# Fitting a minibinder to a helix and strand of tRNA-specific adenosine deaminase

A surface that mixes hydrocarbon with amides and charged groups poses a double problem: a binder has to cover the nonpolar patches while leaving each polar group a partner or access to water. This site on tRNA-specific adenosine deaminase from Gammaproteobacteria is such a surface, formed mainly by a helix and a neighboring strand. The starting design is a 64-residue minibinder. Every structure and every effect on binding described here comes from computation, with no experiment behind it.

Target sequence: MLSNRIAVSQRDTAYMQLALNQAAHAKRSHEVPIGAILVWNDHVIATAYNQTLTRCDPTAHAEIVVLQETAKQLKNHRLLDATLYVTLEPCLMCVGAMIQARIKRLVFGAYDARLGTIMHQLHRLKGLNHSFEVAEGVLSEACSKELKQFFKYKRCRHGA

Starting binder: QYEPYVVAMLASAVREMLEEGDSEESVRRFATSAIKFFPSPKSRREGRKAVKQILKEHKRRLAQ

In the starting model, binder helix 1 lies along the target helix, with M9, S12, A13, E16 and M17 meeting the stretch from target S9 to Q17. From binder helix 2, F30 rests against target R11 and Y15, while S33 and F37 meet the target strand at H43, V44 and T47. Among the binder's loop residues, Y2 hydrogen-bonds to target E146, D22 forms a salt bridge with target R11, and F38 touches target L18.

## Helix 2 beside the target strand

The candidate A34P ranks worse than the starting design, which serves as the current lead. Binder A34 sits in helix 2 and only grazes target L18 and V44, and the proline variant cannot be placed reliably on the target. Proline lacks a backbone amide hydrogen, so it may distort the helix that presents binder S33 and F37.

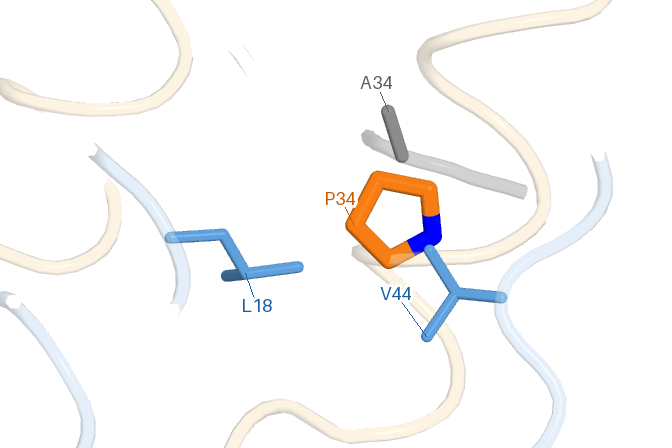
A34P beside target L18 and V44, with the old side chain in gray, the new one in orange and target residues in blue. Each close-up shows one of several predicted models, with close polar atoms joined by dashes; the text follows the consensus of the predictions, so the two can differ.

R29F comes out about level with the current lead and is not kept. Binder R29, also in helix 2, has only glancing contact with target N41, D42 and H43. The arginine seems to contribute little, although the phenylalanine variant has no dependable bound model in which to check this.

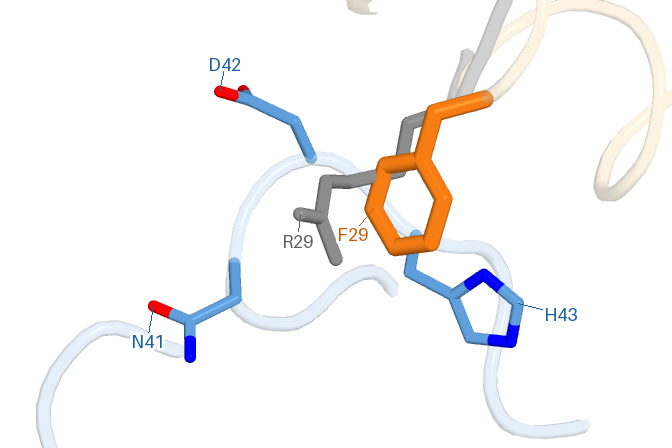
R29F with target N41, D42 and H43.

## Around target R11 and V44

With A13Q, the binder is predicted to bind more weakly. Binder A13 fits its methyl group from helix 1 against target Q10 and R11. The variant's placement is uncertain, but a plausible reading is that the helices approach too closely here to admit a glutamine.

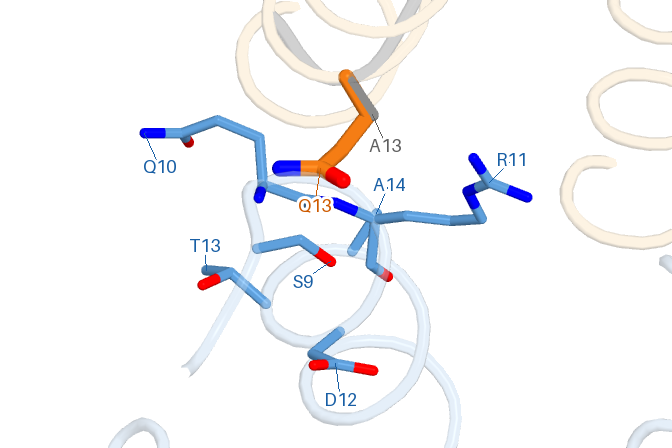
A13Q laid onto the earlier design's pose, with target residues S9 through A14.

A13Q+F30T also comes out behind in the prediction. Besides enlarging position 13, it removes the helix 2 ring that covers target R11 and Y15, and no convincing complex results. Threonine offers less surface and is a poorer helix former. Its own effect cannot be separated here, since A13Q is already unfavorable alone.

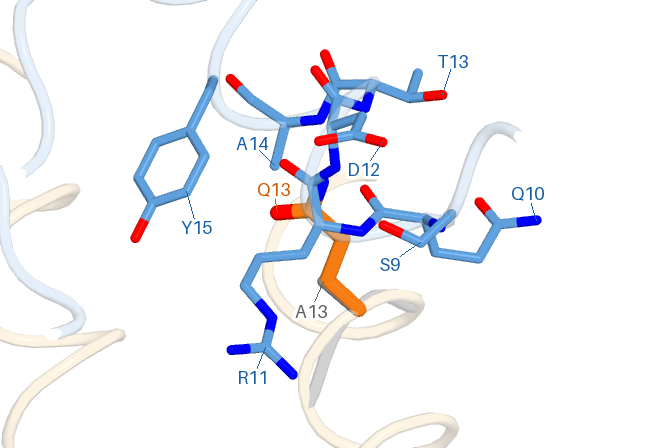
The A13Q change of A13Q+F30T, laid onto the earlier design's pose, with target residues S9 through Y15.

S33W ranks worse than the current lead. Binder S33 lies against target H43 and V44 and hydrogen-bonds to the backbone of that valine. Tryptophan replaces the small hydroxyl with a double ring, which probably costs both the bond and the close approach, though the new contacts cannot be established.

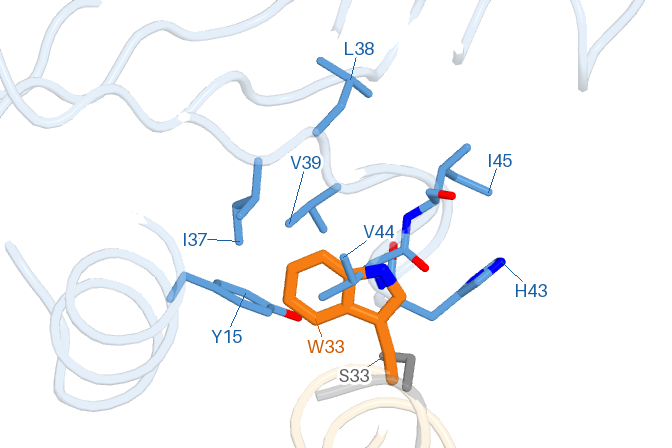
S33W laid onto the earlier design's pose, among target residues including Y15, V39, H43 and V44.

The prediction puts M17W behind as well. Binder M17, in helix 1, leans on target R11, whereas the tryptophan variant finds no well-defined position on the target. Aromatic rings can stack on arginine, but a rigid indole may be hard to accommodate where binder A13, D22 and F30 already surround it.

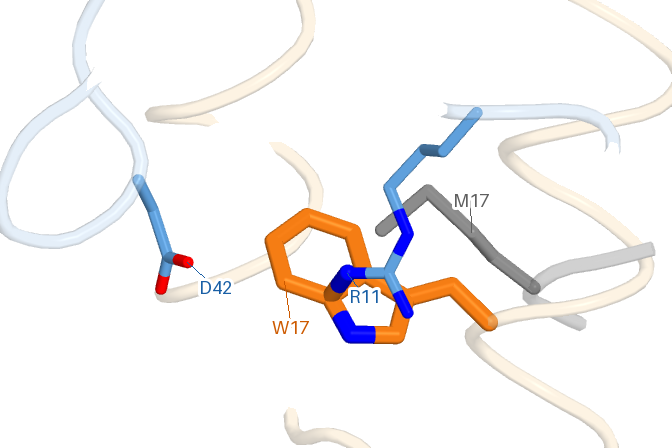
M17W with target R11 and D42.

Combining M17W+S33Y gives a candidate that is predicted to bind more weakly. It replaces both the methionine against target R11 and the serine bonded to target V44, and its binding geometry is unresolved. Tyrosine has a hydroxyl, but probably holds it too far out to stand in for serine. M17W alone could also account for the loss.

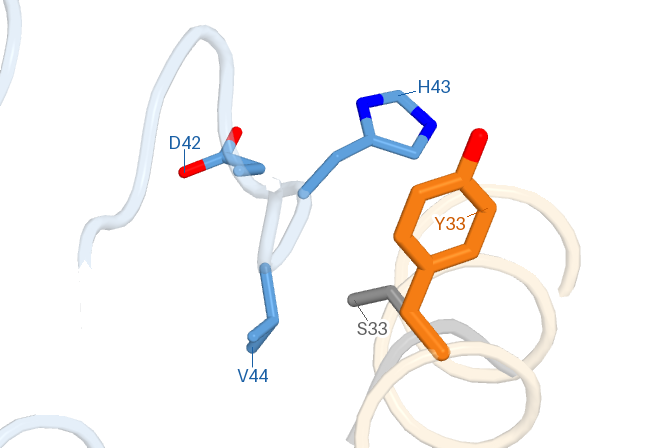
The S33Y change of M17W+S33Y, with target D42, H43 and V44.

S33G comes out behind in the prediction. Glycine cannot crowd target H43 or V44, yet this variant also lacks a trustworthy bound model. Bulk therefore cannot explain all the results at binder position 33. Loss of a short, well-placed hydroxyl fits tryptophan, tyrosine and glycine alike, and glycine may loosen the helix too.

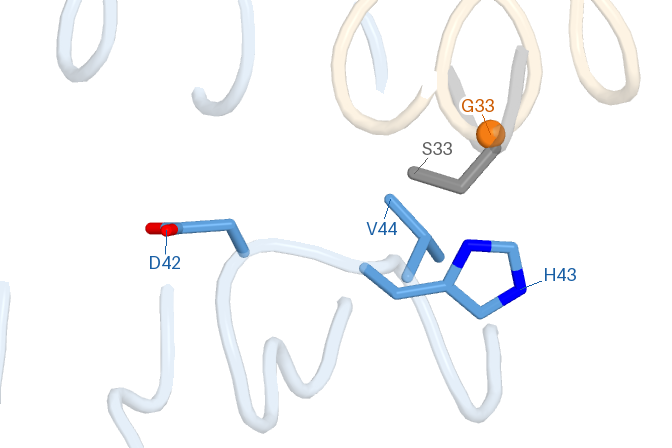
S33G with target D42, H43 and V44.

## Facing target Q17 and L18

M9F ranks worse than the current lead, which is still the starting design. Binder M9 reaches from helix 1 across target T13, A14 and Q17 to L139 in a target loop. No reliable arrangement emerges with phenylalanine, whose broad, nonpolar ring may fit this partly polar patch less well than a flexible chain.

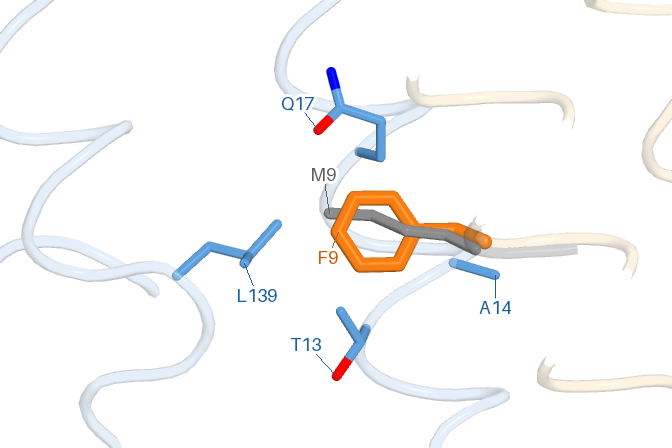
M9F with target T13, A14, Q17 and L139.

For A34K, the prediction is weaker binding. The alanine's slight contact with target L18 and V44 gives way to a complex too uncertain to interpret. Lysine would bring a long, charged chain toward nonpolar residues. Together with A34P, this suggests that binder position 34 suits a small residue that supports the helix.

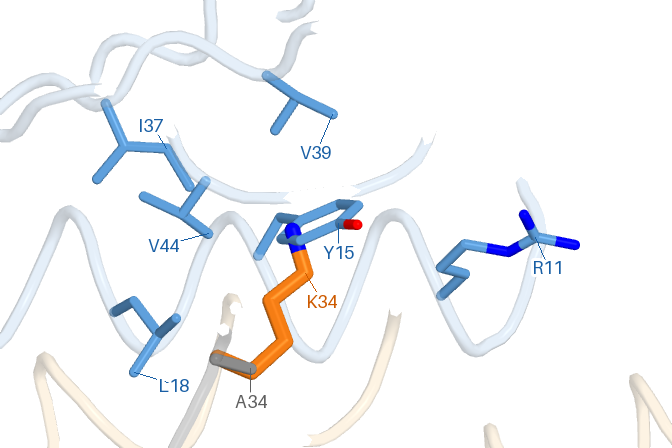
A34K laid onto the earlier design's pose, with target residues including Y15, L18, V39 and V44.

M9H comes out ahead in the prediction and becomes the current lead. Histidine keeps the contacts with target T13, A14 and Q17 but gives up target L139. Elsewhere, binder Y2 gains contact with target A24, and binder S33 loses its packing against target V44 while keeping the backbone hydrogen bond. Since phenylalanine ranks worse here, a ring alone is not enough. The smaller, polar imidazole may be a better neighbor for threonine and glutamine.

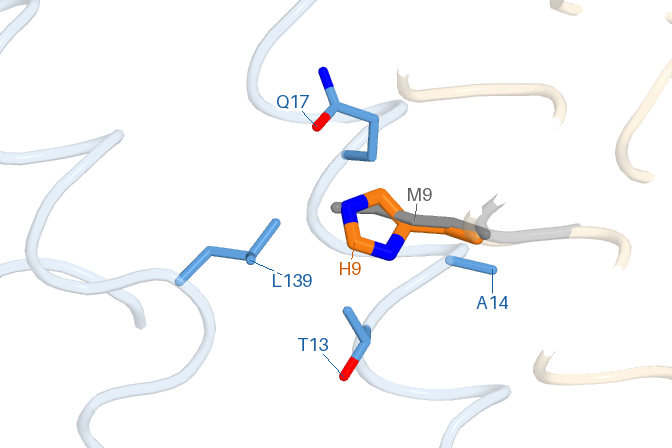
M9H with target T13, A14, Q17 and L139.

On this new background, V6N ranks far worse. Binder V6, in helix 1, rests against target Q17, and the asparagine variant cannot be positioned with any assurance. An amide could in principle pair with that glutamine, but asparagine lacks valine's compact, beta-branched shape. Losing that shape may matter, although the contacts do not explain so large a drop.

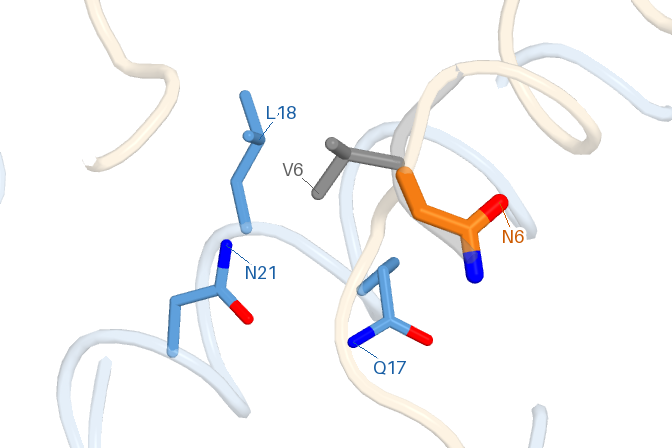
V6N laid onto the earlier design's pose, with target Q17, L18 and N21.

F37L leaves the ranking essentially unchanged. From helix 2, leucine keeps the phenylalanine's contacts with target V44 and T47 and adds target L18. Binder E16 gains contact with target S9, binder R29 meets target H43, and binder S26 hydrogen-bonds to target D42. Meanwhile, binder Y5 and V6 both lose their packing against target Q17. The gains and losses may cancel, and an aromatic ring appears dispensable here. The current lead keeps F37.

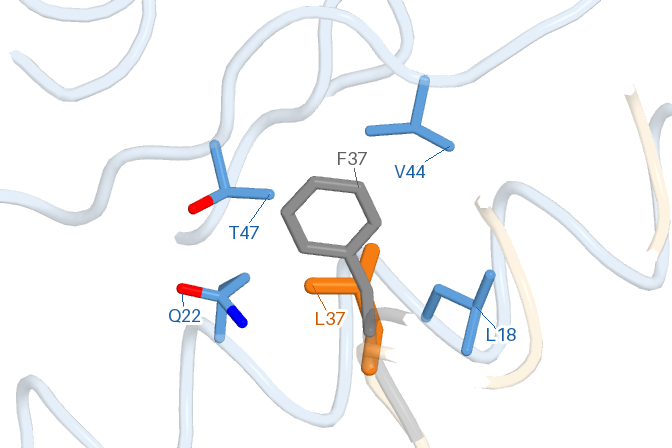
F37L with target L18, Q22, V44 and T47.

## The two ends of helix 1

M17D+R28L is predicted to bind more tightly, and both changes pass into the current lead. Binder D17 still lies against target R11, as methionine does, and adds a salt bridge to it. Binder position 28, in helix 2, has no persistent target contact as either arginine or leucine, though its neighbor R29 now packs against target H43. Charge pairing is an appealing explanation, as aspartate offers what methionine and tryptophan cannot. Neither change is tested alone, however, so the gain belongs to the pair.

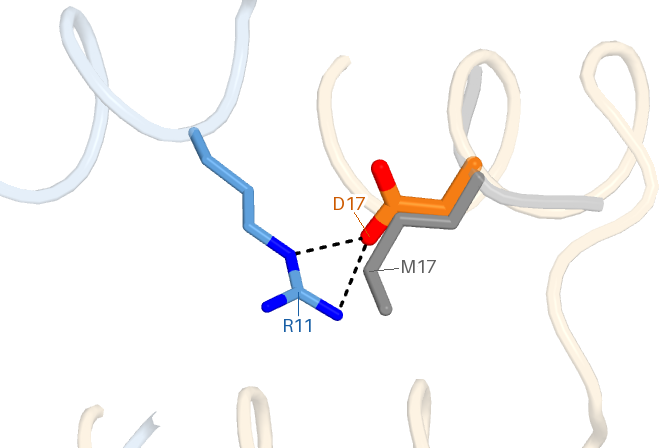
The M17D change of M17D+R28L, with target R11.

V6T ranks better and is carried forward. Binder position 6 exchanges packing against target Q17 for a hydrogen bond to target N21, and binder Y5 also loses its packing against that glutamine. Threonine retains valine's branched shape, with a hydroxyl in place of one methyl. Given the result for asparagine, the benefit probably depends on a polar group held at a suitable length and angle.

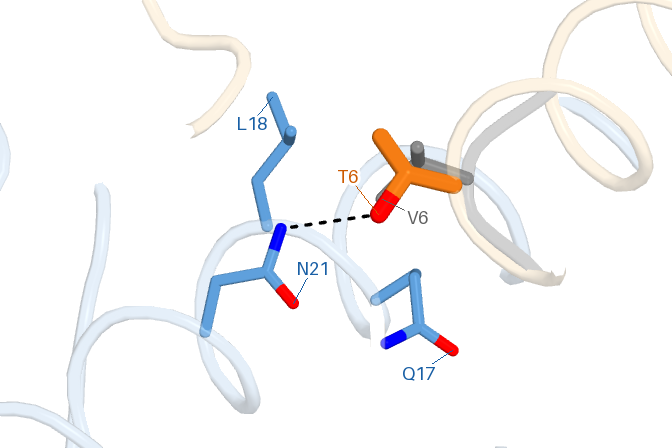
V6T with target Q17, L18 and N21.

The prediction places Y5E ahead, making it the current lead. Tyrosine and glutamate alike only brush target Q17, so the direct contacts do not explain the gain. The differences lie elsewhere: binder Y2 now packs against target E146, and binder D22 regains the salt bridge with target R11 seen in the starting design. Glutamate near the start of a helix can interact favorably with the helix dipole, which may help helix 1 settle into place.

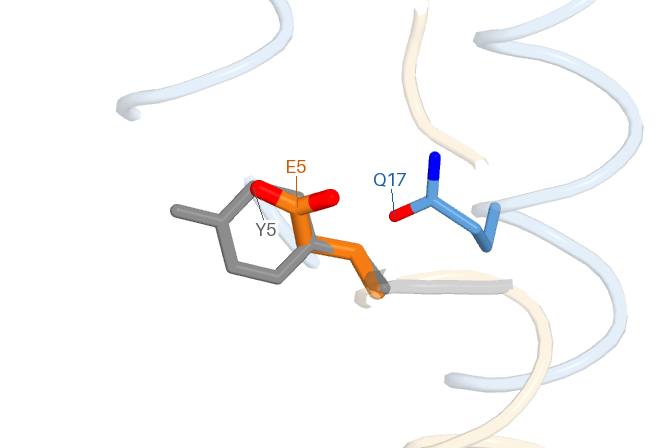
Y5E with target Q17.

E3N is predicted to bind more weakly and is dropped. Binder E3, early in helix 1, makes no lasting target contact, and asparagine only skims target Q17 and N21. The adjacent binder Y2, however, loses its packing against target L20 and A24 and its hydrogen bond to target E146. The cost seems indirect, perhaps through a shift in the backbone that positions the tyrosine.

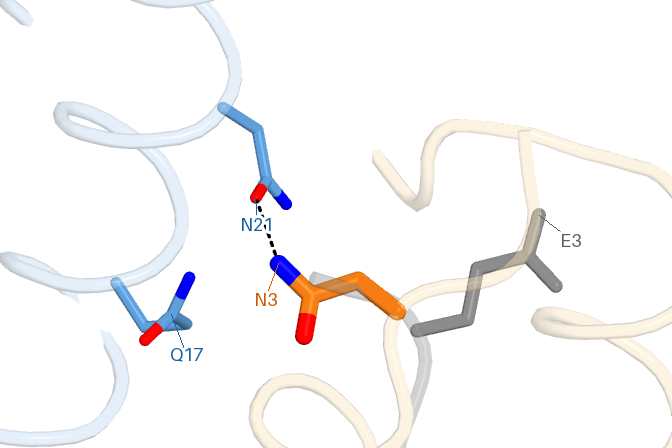
E3N with target Q17 and N21.

## The whole interface

The best design overall carries Y5E+V6T+M9H+M17D+R28L. It ranks far better than the starting design, and its interface is predicted with confidence.

Final binder: QYEPETVAHLASAVREDLEEGDSEESVLRFATSAIKFFPSPKSRREGRKAVKQILKEHKRRLAQ

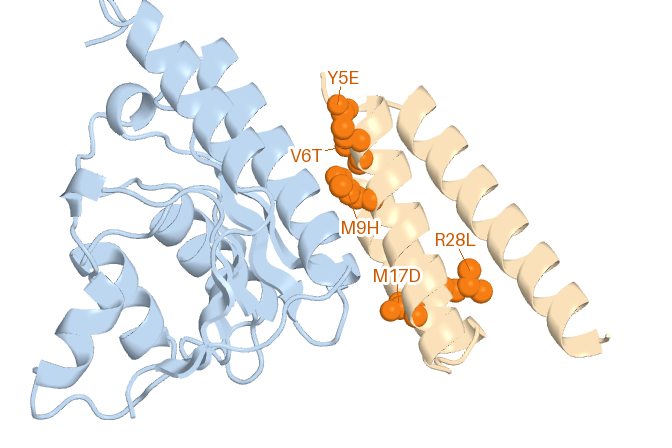
The final complex, with the target in pale blue, the binder in pale orange and the side chains that differ from the start as orange spheres.

Along the target helix, the predictions favor compact side chains with well-placed polar groups: threonine at binder position 6 to bond with target N21, and histidine at position 9 against target T13, A14 and Q17. Binder Y2 spreads over target Q17, L20, N21 and A24 and bonds to target E146, although no candidate tests a replacement. Glutamate is favored at binder positions 3 and 5, possibly because it helps position that tyrosine.

At the other end, binder S12, A13 and E16 meet target Q10. Target R11 receives packing from binder A13 and F30 and negative charge from binder D17 and D22, with the evidence for D17 coming only alongside R28L. At the target strand, the predictions favor serine at binder position 33 for its bond to the backbone of target V44, and accept phenylalanine or leucine at position 37. Binder F38 covers target L18 nearby.

The predictions argue against bulk at binder positions 13 and 33, glycine at 33, proline or lysine at 34, tryptophan at 17, phenylalanine at 9, and asparagine at 3 or especially 6. Overall, they favor keeping the close approaches small and adding polarity where its shape and reach suit the target.